Student: The target is a tail fiber assembly protein from Yersiniaceae.

Target sequence: MYQRALAGDYGVVSVCPDDGNYYEWDCSGWVLARTHAELEQEADEYKKANLLTLAAEAIAPLQDAVDLAIATDSEKELITAWKKYRVLLMKIDIAQSPDIIWPVVPE

Starting antibody Fv: VH: QVQLVQSGAEVKKPGSSVKVSCKASGYTSTYLAINWVRQAPGQGLEWMGWIYPDEGIAYYNPKFKGRVTITADKSTSTAYMELSSLRSEDTAVYYCARQGEYGALGYWGQGTTVTVSS VL: DIVMTQSPDSLAVSLGERATINCRSSQSLEGSLGSNYLEWYQQKPGQPPKLLIYKASNRASGVPDRFSGSGSGTDFTLTISSLQAEDVAVYYCFHKRSFPETFGGGTKVEIK

All structures here are computed models, and the binding outcomes are predicted from them rather than measured.

Numbering each chain sequentially, what happens with heavy-chain Y to F at position 52 and Y to M at position 59, plus light-chain Y to W at position 54?

Tutor: This variant is predicted to bind far worse. In the parent, these tyrosines hydrogen-bond to target N50, E57 and R34, respectively. Losing their hydroxyls may be the cause, but the variant cannot be placed reliably, so its contacts are unknown.

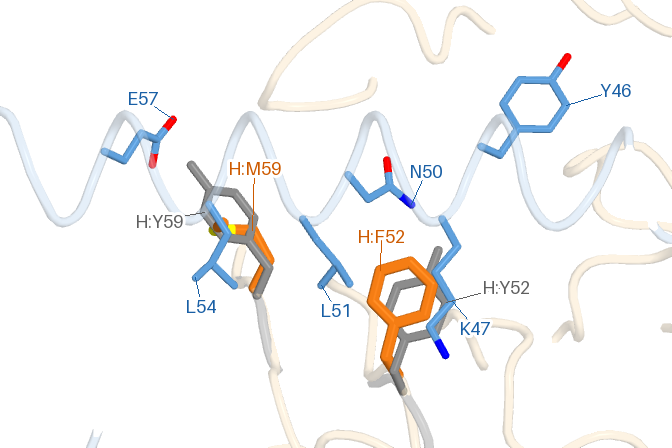
Heavy-chain Y to F at position 52 and Y to M at position 59 are overlaid on the parent's pose near target N50 and E57, with old side chains gray, new ones orange and target residues blue. Here and below, any dashes link polar atoms that lie close in one sampled model; the text counts only contacts that most of the models share.

Student: What about heavy-chain I to V at position 57 and Y to F at position 102, with light-chain F to L at position 99?

Tutor: That gives a large predicted gain and becomes the parent. The pose shifts, and heavy-chain F102 lies against target R34 and L39 as well as E42, perhaps fitting better without the hydroxyl. Heavy-chain V57 still meets target L54 and V105, while light-chain L99 keeps target T53 but loses N50. Light-chain K55 gains a salt bridge to target E42. No single edit can be credited.

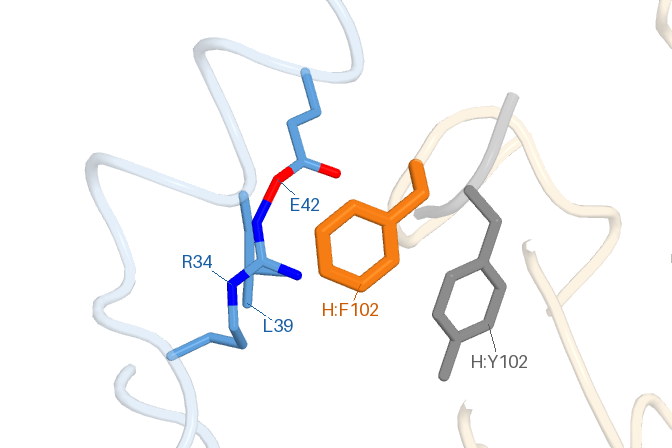
Heavy-chain Y to F at position 102 is shown with target R34, L39 and E42.

Student: And heavy-chain A to T at position 58 and Y to L at position 59, with light-chain K to S at position 96?

Tutor: It is predicted to bind better, and all three edits carry forward. Heavy-chain L59 gives up a hydrogen bond to target E57 but rests against both E57 and L54, a natural nonpolar partner. Heavy-chain position 58 still only grazes target L54, and light-chain S96 largely withdraws from target Y46. The shifted pose may also help, letting light-chain S35 hydrogen-bond to target E45.

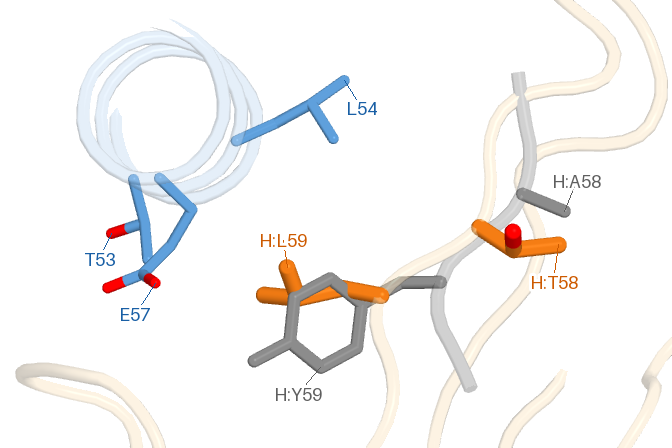
Heavy-chain Y to L at position 59 and A to T at position 58 appear beside target L54 and E57.

Student: How about heavy-chain T to L at position 28, S to G at position 29 and E to Y at position 101?

Tutor: These are expected to reduce affinity. Heavy-chain positions 28 and 29 make no lasting contact before or after, while Y101 loses the glutamate's faint touches on target M1, L39 and A43. Heavy-chain Y31 also stops packing against target W102, a possible indirect cost.

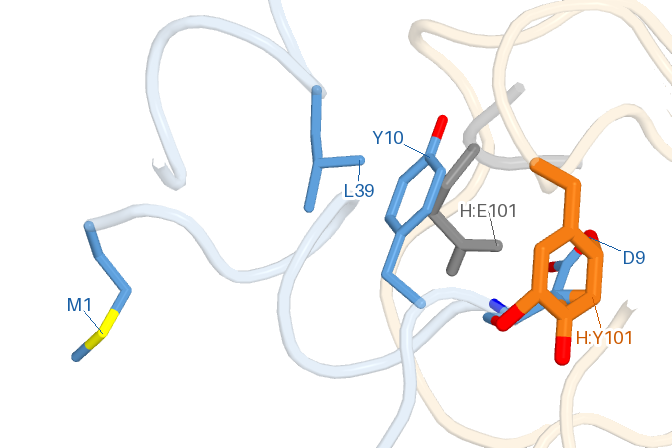
Heavy-chain E to Y at position 101 is drawn with target M1, Y10 and L39.

Student: What of heavy-chain G to F at position 103 with light-chain S to M at position 96?

Tutor: A large predicted loss. Both small residues brush target Y46 in the parent, so bulkier ones may crowd it, though there is no dependable pose to confirm this.

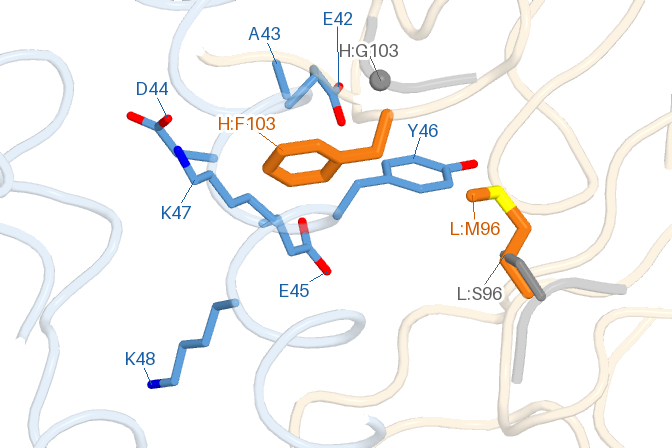
Heavy-chain G to F at position 103 and light-chain S to M at position 96 are overlaid on the parent's pose around target A43 and Y46.

Student: And heavy-chain G to A at position 103 with light-chain S to F at position 32?

Tutor: The variant is predicted to bind worse. Glancing contacts become closer ones: heavy-chain A103 against target E42 and Y46, and light-chain F32 against target L52. That added packing leaves the loss unexplained.

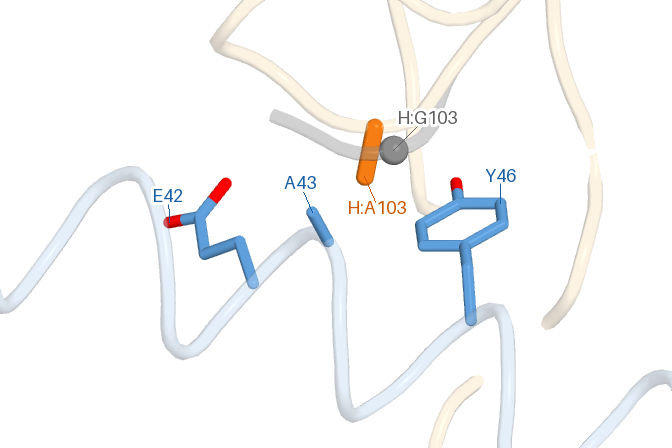
Heavy-chain G to A at position 103 appears with target E42, A43 and Y46.

Student: What follows from heavy-chain Q to H at position 99 and E to Y at position 101, with light-chain K to E at position 55?

Tutor: Affinity is expected to fall sharply. Light-chain K55 forms salt bridges with target E42 and E45, whereas glutamate makes no stable contact and is probably repelled. In the altered pose, heavy-chain H99 meets target Y46 and heavy-chain Y101 meets target Y22 and R34, apparently without compensating.

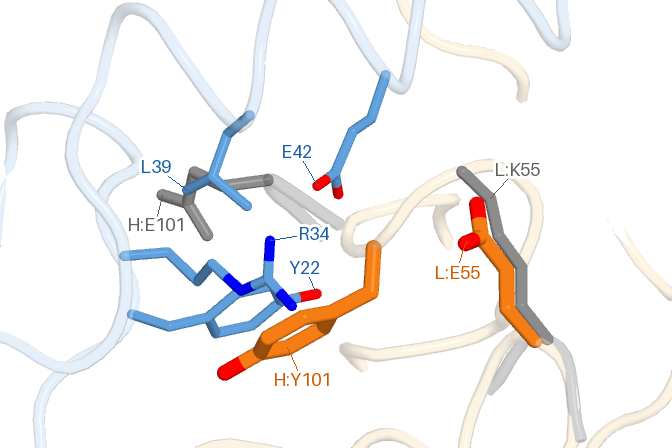
Heavy-chain E to Y at position 101 and light-chain K to E at position 55 are shown near target Y22, R34 and E42, with the parent overlaid on the new pose.

Student: And heavy-chain E to D at position 55 and E to Y at position 101, with light-chain S to N at position 96?

Tutor: This is predicted to bind much worse. The shorter heavy-chain D55 keeps the salt bridge to target K47 but no longer reaches V105. Heavy-chain Y101 meets target Y2 and L39, and light-chain N96 makes only faint contacts. As the pose moves, heavy-chain Y31 loses its hydrogen bonds to target D44 and W102, which may matter more.

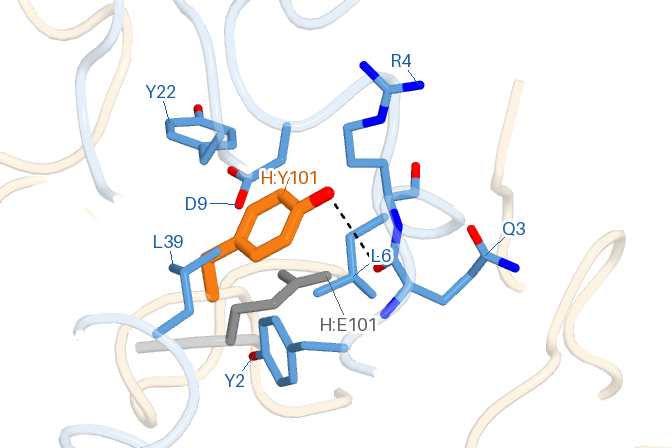
Heavy-chain E to Y at position 101 is shown with target Y2 and L39.

Student: What about heavy-chain Y to D at position 31, G to Q at position 100 and F to I at position 102?

Tutor: The predicted loss is large, and no trustworthy pose emerges. In the parent, heavy-chain Y31 holds target D44 and W102, heavy-chain F102 lies against target R34 and L39, and heavy-chain G100 has no regular partner. Removing both rings and putting an acid near target D44 could each hurt.

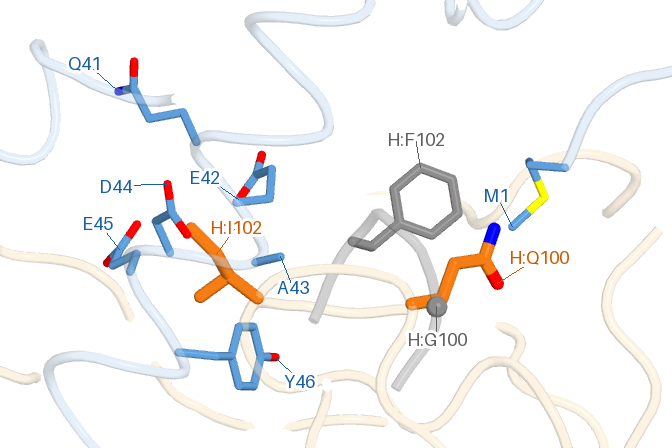
Heavy-chain F to I at position 102 and G to Q at position 100 are overlaid on the parent's pose near target E42, A43 and Y46.

Student: What do heavy-chain T to L at position 28 and S to G at position 29 do by themselves?

Tutor: Predicted binding is essentially unchanged, so the parent stays. Heavy-chain L28 just brushes target E40, heavy-chain G29 stays out of contact, and polar contacts elsewhere are both gained and lost. This implicates heavy-chain Y101 in the earlier loss with this pair.

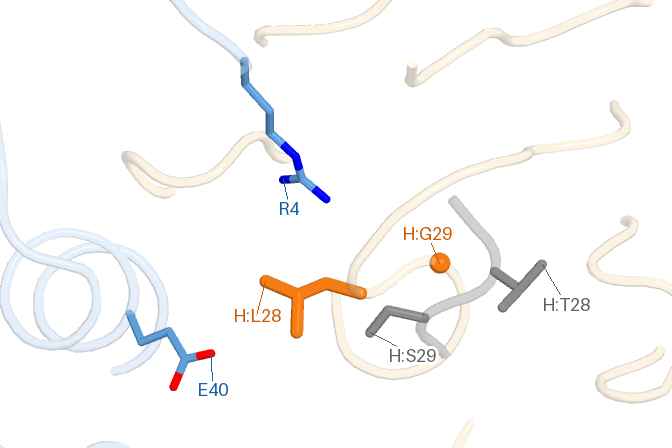
Heavy-chain T to L at position 28 and S to G at position 29 appear near target R4 and E40, with the parent overlaid on the new pose.

Student: And heavy-chain E to Y at position 101 and G to I at position 103, with light-chain L to F at position 33?

Tutor: They are expected to reduce affinity greatly. Heavy-chain Y101 settles against target H36, L39 and E40, and heavy-chain I103 against target Y46, but their bulk may displace the binder. Light-chain F33 loses leucine's contact with target K48, and heavy-chain Y31 loses its hydrogen bond to target W102.

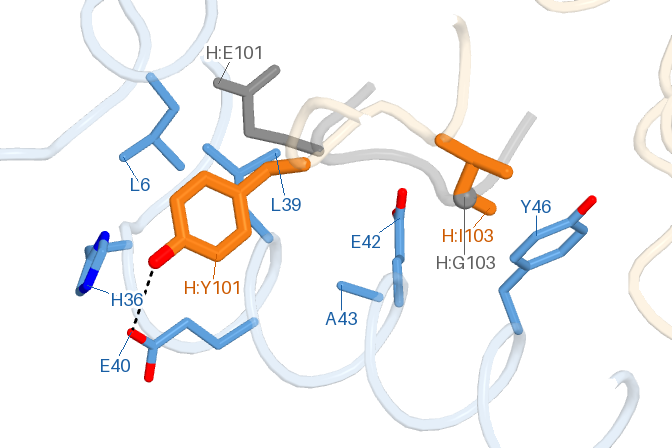
Heavy-chain E to Y at position 101 and G to I at position 103 are drawn with target H36, L39, E40 and Y46.

Student: How about heavy-chain Q to K at position 99, with light-chain Y to P at position 37 and R to S at position 59?

Tutor: That variant is predicted to bind far worse, with no reliable placement. Proline removes the light-chain ring lying against target Y46 and A49 and may distort the loop. The other two positions have little or no target contact in the parent, but their edits could contribute.

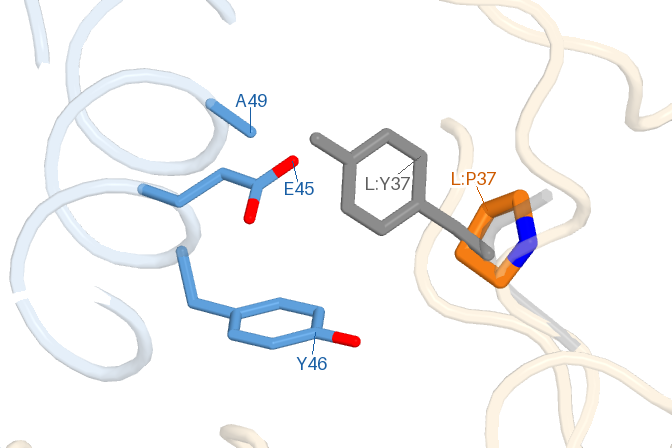
Light-chain Y to P at position 37 is shown beside target E45, Y46 and A49.

Student: What of heavy-chain E to Y at position 101 and G to V at position 103, with light-chain G to D at position 31?

Tutor: It is a large predicted loss. Heavy-chain Y101 gains packing and a backbone hydrogen bond at target A43, heavy-chain V103 only skims target Y46, and light-chain position 31 stays uninvolved. The likelier cost is the changed pose, which breaks heavy-chain Y31's hydrogen bonds to target D44 and W102.

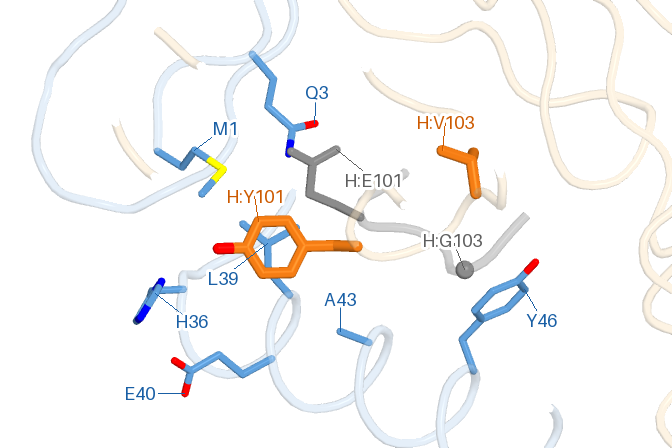
Heavy-chain E to Y at position 101 and G to V at position 103 appear with target L39, A43 and Y46.

Student: And heavy-chain T to L at position 28 with light-chain N to D at position 58?

Tutor: This pair is expected to enhance affinity and is carried forward. Light-chain position 58, previously without a partner, now forms a salt bridge with target R34, despite the like charge of E42 nearby. The pose shifts, bringing heavy-chain S29 and R98 onto target D9. Heavy-chain L28 merely grazes target G8 and D9 and is neutral when paired with heavy-chain G29, so the aspartate is the likelier cause, though it is not isolated.

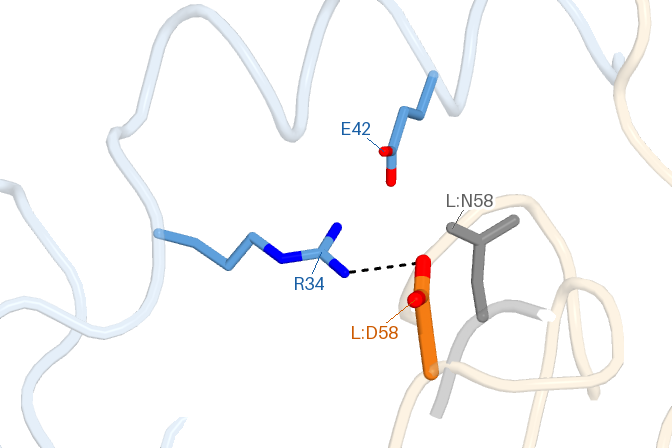
Light-chain N to D at position 58 is shown with target R34 and E42.

Student: What about heavy-chain L to E at position 32 and R to I at position 98, with light-chain S to R at position 35?

Tutor: It is predicted to bind much worse. Heavy-chain I98 cannot keep arginine's salt bridge and hydrogen bond to target D9. Heavy-chain E32 trades packing against target D9 and Y10 for a salt bridge to R4, and light-chain R35 loses serine's hydrogen bond to target E45. The new charge pair seems too little to offset these losses.

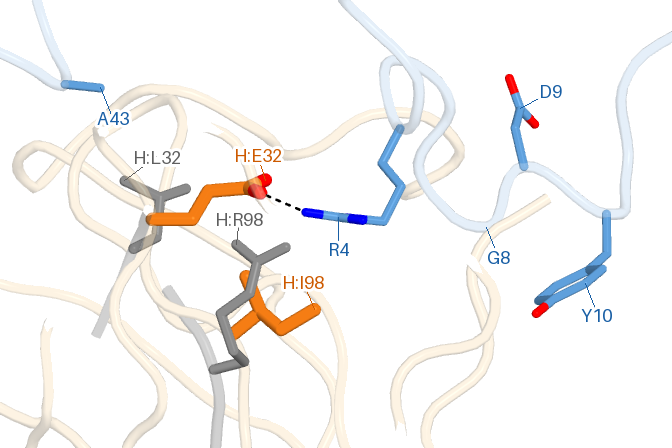
Heavy-chain L to E at position 32 and R to I at position 98 are drawn with target R4, D9 and Y10.

Student: Which design comes out best overall?

Tutor: The one with heavy-chain L28, V57, T58, L59 and F102 and light-chain D58, S96 and L99. It is predicted to bind far better than the start, with a confidently modeled interface.

Its sequence: VH: QVQLVQSGAEVKKPGSSVKVSCKASGYLSTYLAINWVRQAPGQGLEWMGWIYPDEGVTLYNPKFKGRVTITADKSTSTAYMELSSLRSEDTAVYYCARQGEFGALGYWGQGTTVTVSS VL: DIVMTQSPDSLAVSLGERATINCRSSQSLEGSLGSNYLEWYQQKPGQPPKLLIYKASDRASGVPDRFSGSGSGTDFTLTISSLQAEDVAVYYCFHSRSLPETFGGGTKVEIK

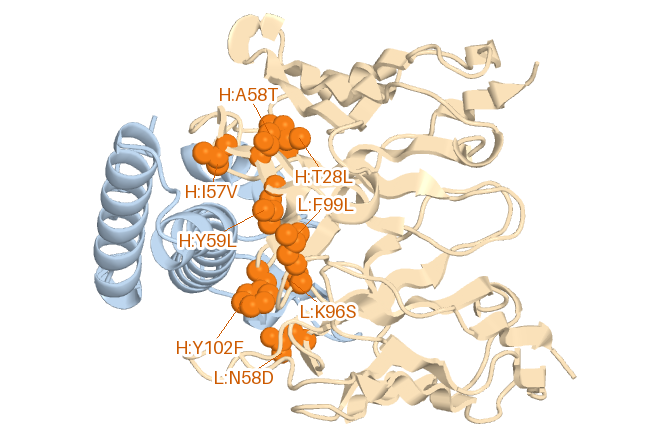
The whole final complex is shown with the target pale blue, the binder pale orange and side chains that differ from the start as orange spheres.

Student: So what does this target want from a binder?

Tutor: The predictions favor aromatic residues along its helical face: heavy-chain Y31 at target D44, K47 and the nearby loop residue W102, heavy-chain W50 and Y52 at target N50, and heavy-chain F102 and light-chain Y37 at target Y46. Aliphatic heavy-chain V57 and L59 suit the patch around target L54.

They also favor complementary charges: heavy-chain R98 and light-chain K55 for target D9 and E42, and heavy-chain E55 and light-chain D58 for target K47 and R34. Small light-chain S35 and S96 supply hydrogen bonds to target E45 and Y46.

Although the edits come in groups, the predictions argue against tyrosine at heavy-chain position 101, anything larger than glycine at heavy-chain position 103, an acid facing target E42 and E45, and extra packing that comes at the expense of heavy-chain Y31's contacts.